Researcher: The site on this target, a DUF5678 domain-containing protein from Lightbulbvirus, mixes greasy side chains with lysines and arginines. How does a minibinder cover the first kind while leaving the charges with water or a partner?

The target sequence is: MKVYLSRYSNKDTYIKGFPDKKEVVVSMGEAVKLAREKIAETRGTTTFVGFKIHDLDENLKHSLPSY

The starting binder, 94 residues long, is: SELRDRAIRRLVRALGSGVDSRRSRRTIVAAGEVVARDLGFSERETRRVARVLASPRNRRRFKSSVRELRRDGADDEDIAFVAVYSAMAVLLSQ

Folding the sequences together gives this model.
């Protein structure tokens, strides 16, 4: 089942819900892998990255802030 | 590492069971702390995340997350990742 993956480049926009980018991803599993890869890239830095995953009906399924 | 992998399996199993007991909460705290440390959280945040994971008020949320992700073919490592970071999201919303 396809999902929406929303990306946030700062904590304020993540909390307020203003994503930098929103894309359709082929599955929940793929969306999680993309979020994990990007969050891992920020490890050891002060850079925030956050993700929210919604189903296609816009129901929030997961919220994944890097910190 | 073997410690990390064991903690991942224990965390996912305990959360997915939905059992709320003193023993299950202790398991979730111990395993959750190992996983969160491995993911790079500070000692303070590790303890806070583990408490959220083990809290009865979040039991259904984490059970549902585990079951849904497993149905969608996610492995235990990804499931544990989502659980820990979702717990951090809970802390930010309070």
């Amino acid at each position: 089942m396809k999902v929406y993956l929303s990306r946030y480049s700062n904590k304020d926009t993540y909390i307020k819900g203003f994503p930098d980018k929103k894309e359709v991803v082929v599955s929940m599993g793929e969306a999680v892998k993309l979020a994990r890869e990007k969050i891992a890239e920020t490890r050891g830095t002060t850079t925030f990255v956050g993700f929210k995953i919604h189903d296609l009906d816009e129901n929030l399924k997961h919220s994944l802030p890097s910190y | 590492s073997e410690l990390r992998d064991r903690a991942i399996r224990r965390l996912v199993r305990a959360l997915g069971s939905g059992v709320d007991s003193r023993r299950s909460r202790r398991t979730i705290v111990a395993a959750g702390e190992v996983v969160a440390r491995d993911l790079g959280f500070s000692e303070r945040e590790t303890r806070r995340v583990a408490r959220v994971l083990a809290s009865p008020r979040n039991r259904r949320r984490f059970k549902s997350s585990v079951r849904e992700l497993r149905r969608d073919g996610a492995d235990d490592e990804d499931i544990a990742f989502v659980a820990v970071y979702s717990a951090m999201a809970v802390l930010l919303s309070q």

Modeller: Each round compares a variant with the incumbent, the best design so far. The structures, and every verdict on whether binding rises, falls or holds, come from computation rather than measurement.

Researcher: Round 1 is L69V+Y85G. Binder L69, in helix 4, rests on target M28 and H62, while Y85, in helix 5, lies against target I39, L64, P65 and S66. What happens?

Modeller: The variant ranks far worse. V69 keeps only H62, and G85 just grazes target S63, L64 and P65. Losing the ring probably leaves a gap, and glycine can loosen a helix, but the two substitutions cannot be judged separately.

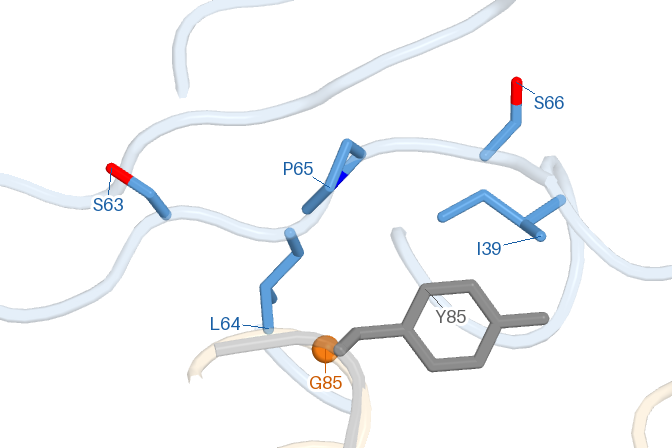
Y85G beside target I39, S63, L64, P65 and S66, with the old side chain gray, the new one orange and target residues blue. The close-ups each come from a single predicted structure, whose polar contacts are dashed; the text counts only contacts that most of the models share.

Researcher: And F81G+L92F, both in helix 5? F81 meets target R36 and I39, and L92 meets target P65.

Modeller: Predicted binding is greatly reduced. F92 reaches target K11, Y14, P65 and Y67, but G81 hardly reaches R36, and several other contacts lapse. Broader contact at 92 apparently cannot make up for stripping 81, though neither change is isolated.

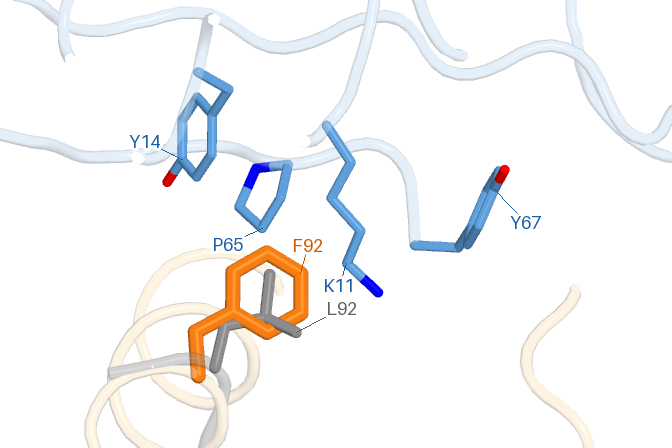
L92F with target K11, Y14, P65 and Y67.

Researcher: What about N58F? This helix 4 asparagine has no lasting contact with the target.

Modeller: It ranks better and becomes the incumbent. F58 makes no lasting contact either, and binder L69 loses target H62, so the contacts do not explain the gain. An effect on the binder's own fold is possible.

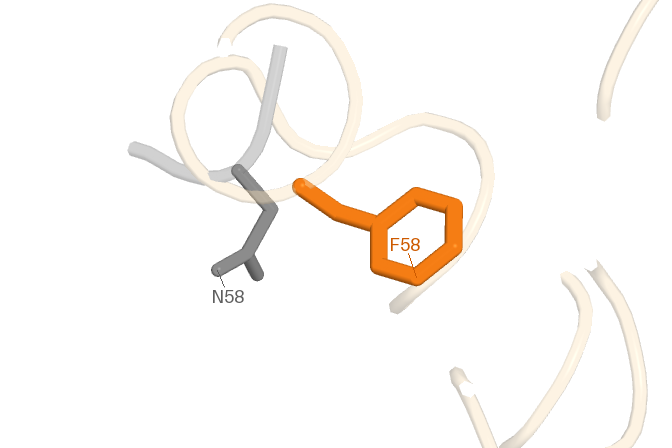
N58F, with no target residue near enough to draw.

Researcher: Round 4 is M88V, in helix 5, where methionine lies on target P65 and Y67.

Modeller: Predicted binding is essentially unchanged, so M88 stays. Valine touches the same two residues, suggesting that a shorter nonpolar side chain is enough here.

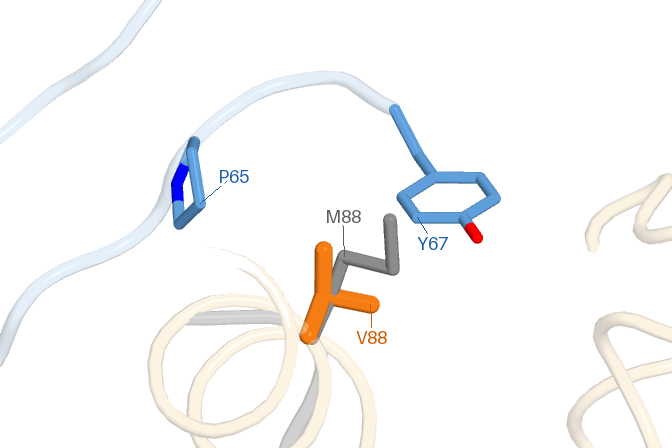
M88V with target P65 and Y67.

Researcher: M88E puts a charge in place of that same methionine, next to target P65 and Y67. How does it fare?

Modeller: About level with the incumbent, and it is not kept. E88 only brushes those residues, while binder L92 picks up target K11 and Y14. Either packing at 88 matters little or the neighbouring contacts compensate.

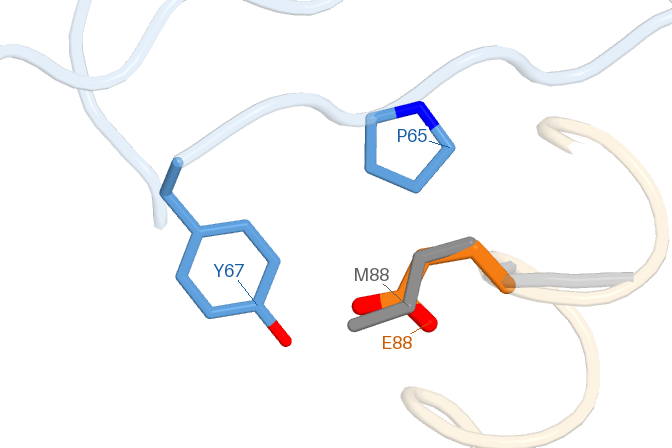
M88E with target P65 and Y67.

Researcher: Next is D72E, in helix 4. The aspartate leans on target M28 and hydrogen-bonds to the backbone of M28 and G29.

Modeller: The ranking hardly moves, and D72 stays. Glutamate still leans on M28 but bonds to the backbone of target M1 instead. This looks like an even trade of polar contacts.

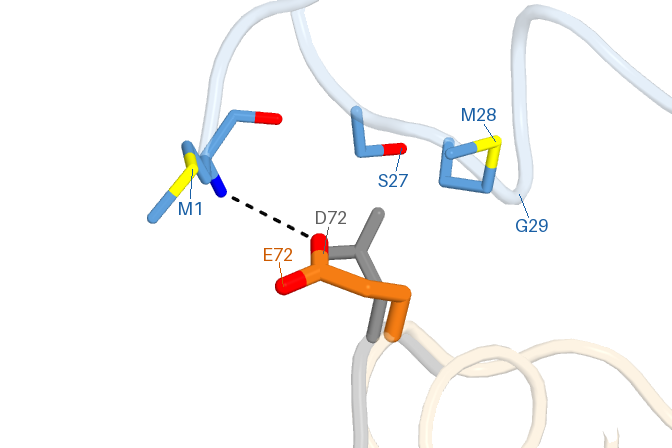
D72E with target M1, S27, M28 and G29.

Researcher: F81Y adds a hydroxyl to the ring that sits against target R36 and I39. What follows?

Modeller: The modelled interface deteriorates. Y81 keeps R36 but loses I39, and binder Y85 loses target S66, although some contacts form elsewhere. A hydroxyl is costly to bury without a partner, so it may push the ring off its nonpolar seat.

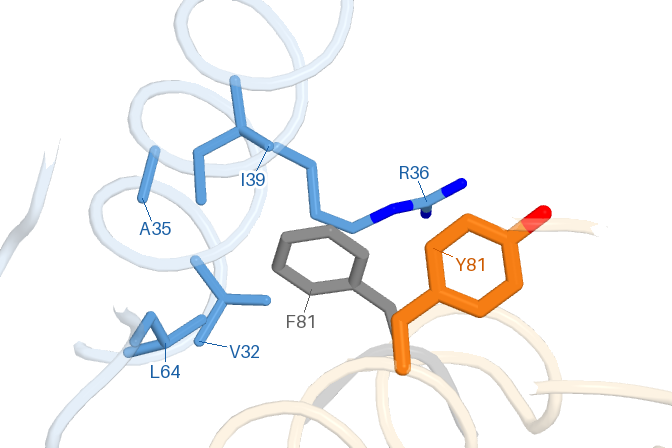
F81Y with target V32, A35, R36, I39 and L64.

Researcher: Round 8 is A89K. This helix 5 alanine sits against target S63 and P65.

Modeller: It ranks far worse. Lysine touches the same residues, so the contacts alone give no reason. Plausibly, a spot that suits a methyl group cannot take a long, charged chain without crowding it or depriving it of water.

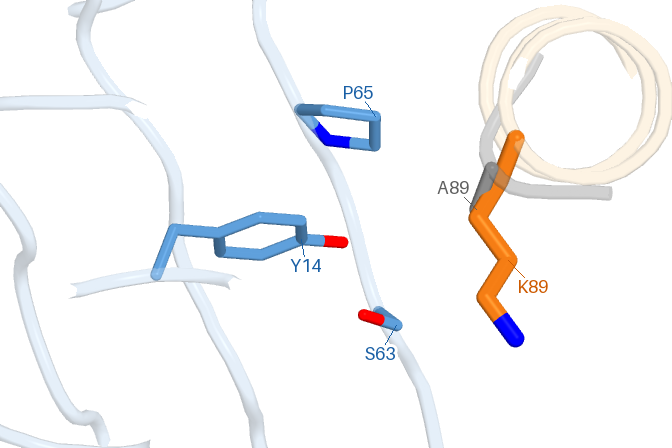
A89K with target Y14, S63 and P65.

Researcher: And D20V, at a binder loop position that makes no consistent target contact?

Modeller: Predicted binding is about the same, and the substitution is dropped. Valine does not engage the target either, so the charge removed here probably has little bearing on the interface.

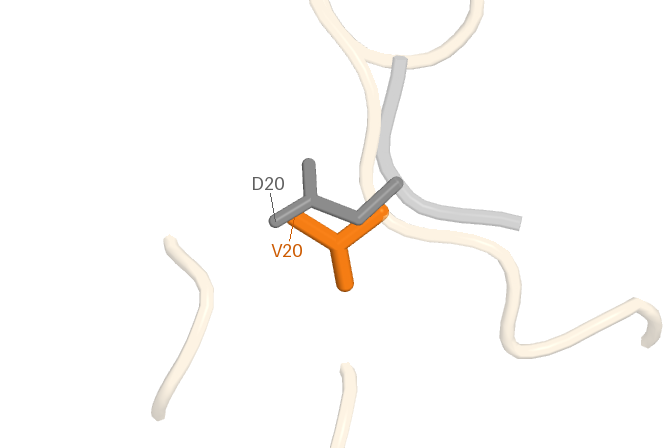
D20V, with no target residue close enough to show.

Researcher: Round 10 is Y85F+L92K. In the incumbent, Y85 covers target I39, L64, P65 and S66 and hydrogen-bonds to target R43. L92 touches target P65 and Y67.

Modeller: The pair ranks worse. F85 lies against I39, R43, L64 and S66, without the hydrogen bond. K92 keeps Y67, loses P65 and brings its positive charge near target K11. Repulsion is a plausible cause, but this round alone cannot separate it from the missing hydroxyl.

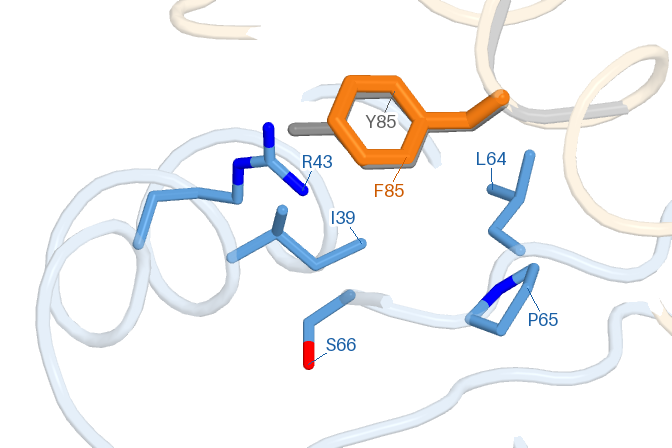
Y85F with target I39, R43, L64, P65 and S66.

Researcher: What of L69A+F81I? L69 now touches target M28, and F81 touches target R36 and I39.

Modeller: Predicted binding falls steeply. The binder cannot be placed on the target with any confidence, so there are no new contacts to interpret. Shrinking two nonpolar side chains may remove too much packing, but their shares are unknown.

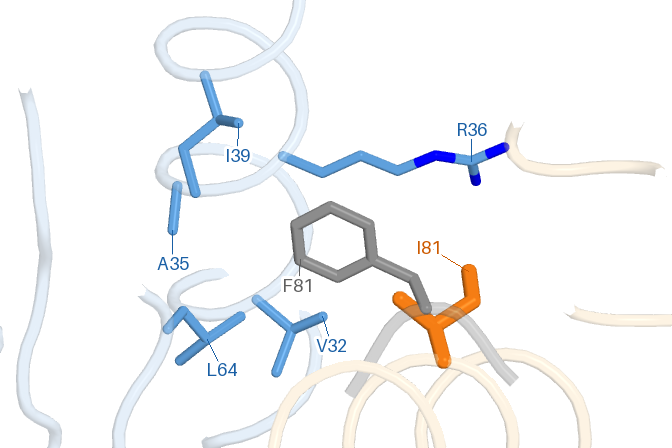
F81I with target V32, A35, R36, I39 and L64.

Researcher: G40Q gives a side chain to a binder loop glycine that just grazes target R43.

Modeller: It ranks about the same and is not carried forward. Glutamine does settle against R43, but that contact seems to add little, perhaps because both side chains are flexible.

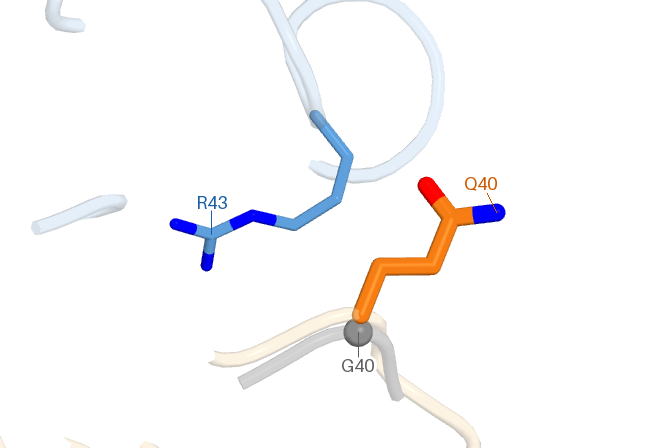
G40Q with target R43.

Researcher: Round 13 is Y85F alone. The tyrosine has its hydrogen bond to target R43 and its contacts with target I39, L64, P65 and S66.

Modeller: The modelled interface improves, and Y85F joins N58F in the incumbent. Phenylalanine keeps those contacts and rests against R43 instead of bonding to it. The hydrogen bond may not have repaid the cost of taking the hydroxyl out of water. This also points to L92K as the harmful substitution in round 10.

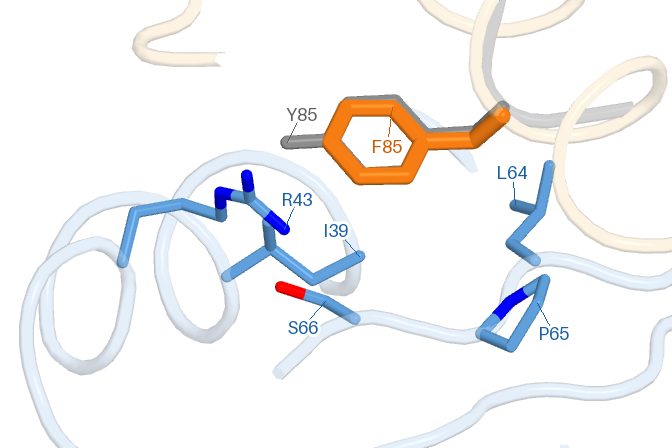
Y85F among target I39, R43, L64, P65 and S66.

Researcher: Then L69N+L92W? In this incumbent L69 only skims target M28, V32 and H62, while L92 lies on target P65 and Y67.

Modeller: That ranks far worse, and no reliable binding arrangement emerges. A polar asparagine might disturb packing around helix 4, or tryptophan might be too bulky at 92. Either or both could be responsible.

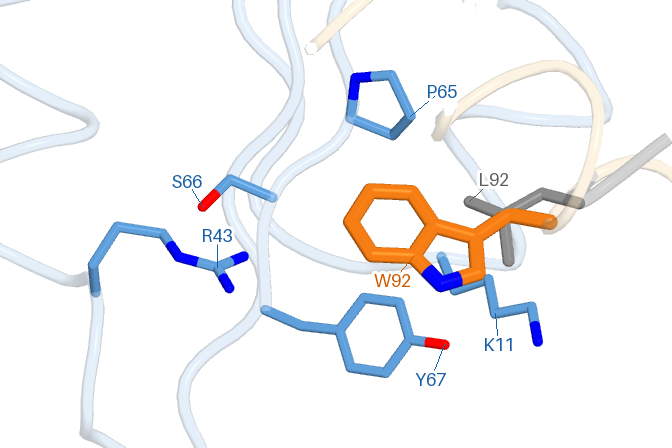
L92W, with the variant laid onto the earlier design's pose, beside target K11, R43, P65, S66 and Y67.

Researcher: F81W+F85A changes both rings of helix 5. F81 contacts target R36 and I39, and F85 contacts target I39, R43, L64, P65 and S66.

Modeller: Predicted binding is roughly unchanged, so both phenylalanines stay. A85 retains only L64, but W81 spreads across target V32, A35, R36, I39 and L64 and hydrogen-bonds to target Y67. The positions are a helical turn apart, so the larger ring probably makes up for its shrunken neighbour. That suggests tyrosine's trouble at 81 is more than a matter of size.

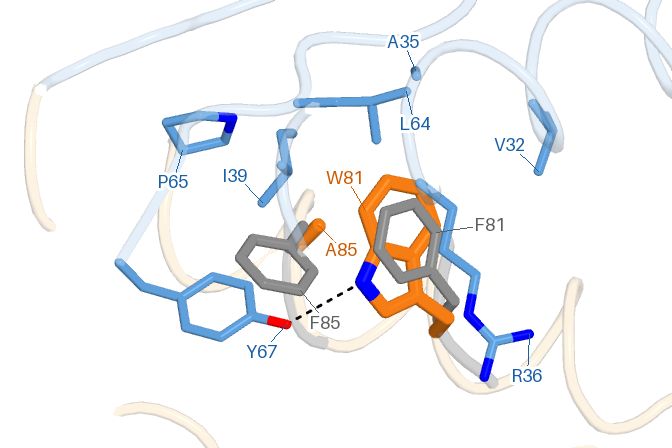
F81W+F85A with target V32, A35, R36, I39, L64, P65 and Y67.

Researcher: E77D shortens a helix 5 glutamate that lies along target R36 and forms a salt bridge with it. What is the result?

Modeller: The ranking holds about level, and E77 stays. Aspartate scarcely reaches R36, while binder L69 regains target M28. This particular salt bridge appears dispensable, perhaps because binder D78 also pairs with R36.

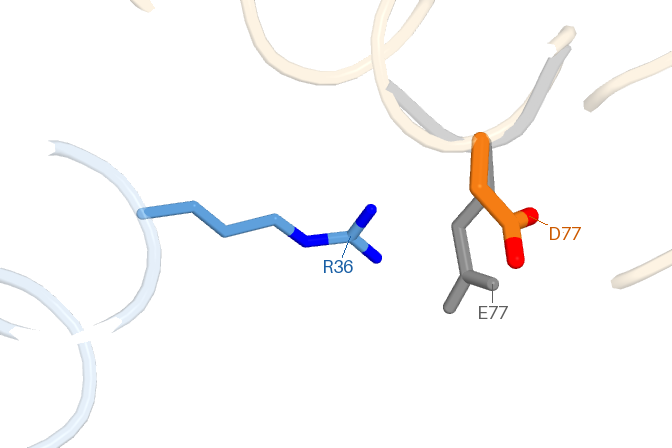
E77D with target R36.

Researcher: Round 17 is S65H+D78K. S65, in helix 4, brushes target H62. D78, in helix 5, rests on target V32 and forms salt bridges with target K33 and R36.

Modeller: The modelled interface deteriorates sharply. The binder sits differently, and neither new residue keeps a steady hold on the target. Reversing a charge that faces two positive side chains is the likelier cause, though S65H may contribute.

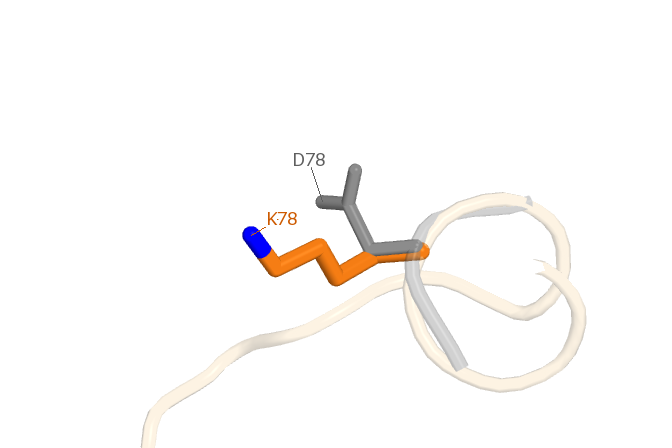
D78K, with the old binder laid onto the new pose and no target residue near enough to draw.

Researcher: And E77R, replacing the glutamate that pairs with target R36?

Modeller: Predicted binding is reduced. R77 puts a positive charge beside R36, although binder R4 no longer does. Read with E77D, this suggests that position 77 can give up its salt bridge more easily than it can accept repulsion.

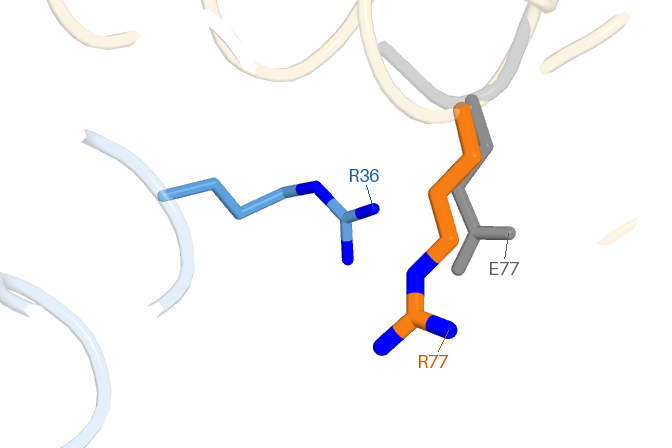
E77R with target R36.

Researcher: Round 19 is G40I+D72S. G40 is in faint contact with target R43, and D72 leans on target M28.

Modeller: The pair ranks better and is carried forward. I40 has no lasting target contact, while S72 keeps M28 and hydrogen-bonds to the backbone of target G29. Binder D38 gains a backbone hydrogen bond to R43, and F81 adds target V32 and A35, though F85 loses target P65 and L92 loses target Y67. A small resettling of the binder may explain the gain, but neither substitution can take the credit alone.

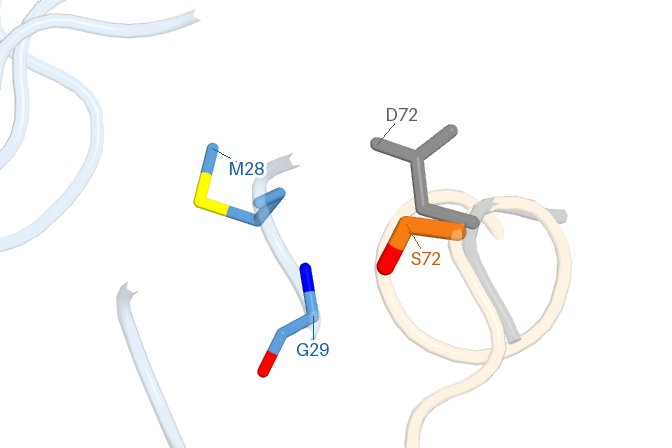
D72S with target M28 and G29.

Researcher: Which design is best overall?

Modeller: The one carrying G40I+N58F+D72S+Y85F. It ranks far better than the start, and its interface is predicted with confidence.

Its sequence is: SELRDRAIRRLVRALGSGVDSRRSRRTIVAAGEVVARDLIFSERETRRVARVLASPRFRRRFKSSVRELRRSGADDEDIAFVAVFSAMAVLLSQ

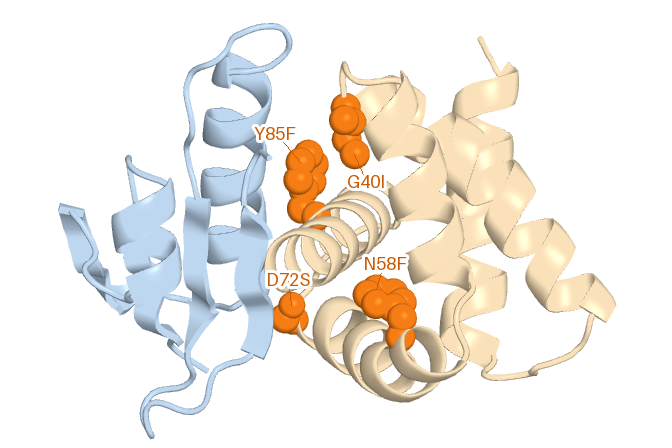
The whole final complex, with the target pale blue, the binder pale orange and the side chains that differ from the start as orange spheres.

Researcher: So what does this target want from a binder?

Modeller: The predictions favor a nonpolar face on helix 5, with F81 and F85 covering the patch around target I39 and L64. Phenylalanine ranks above tyrosine at both, and alanine at 85 is tolerated alongside tryptophan at 81. Binder V82 meets target V32 and H62, while a small A89 and a nonpolar L92 sit against target P65.

Around that face, they favor acidic residues at binder 77 and 78, opposite target K33 and R36. Binder E68 pairs with target K61, though no round tests it. Serine at 72 is favored together with isoleucine at 40, as is phenylalanine at 58, for reasons the contacts leave open. Positions 20 and 88 tolerate the substitutions tried.

They disfavor positive charge at binder 77, 89 and 92, and probably at 78. Removing either ring without compensation also looks costly, as does replacing L69, although that evidence comes only from paired substitutions.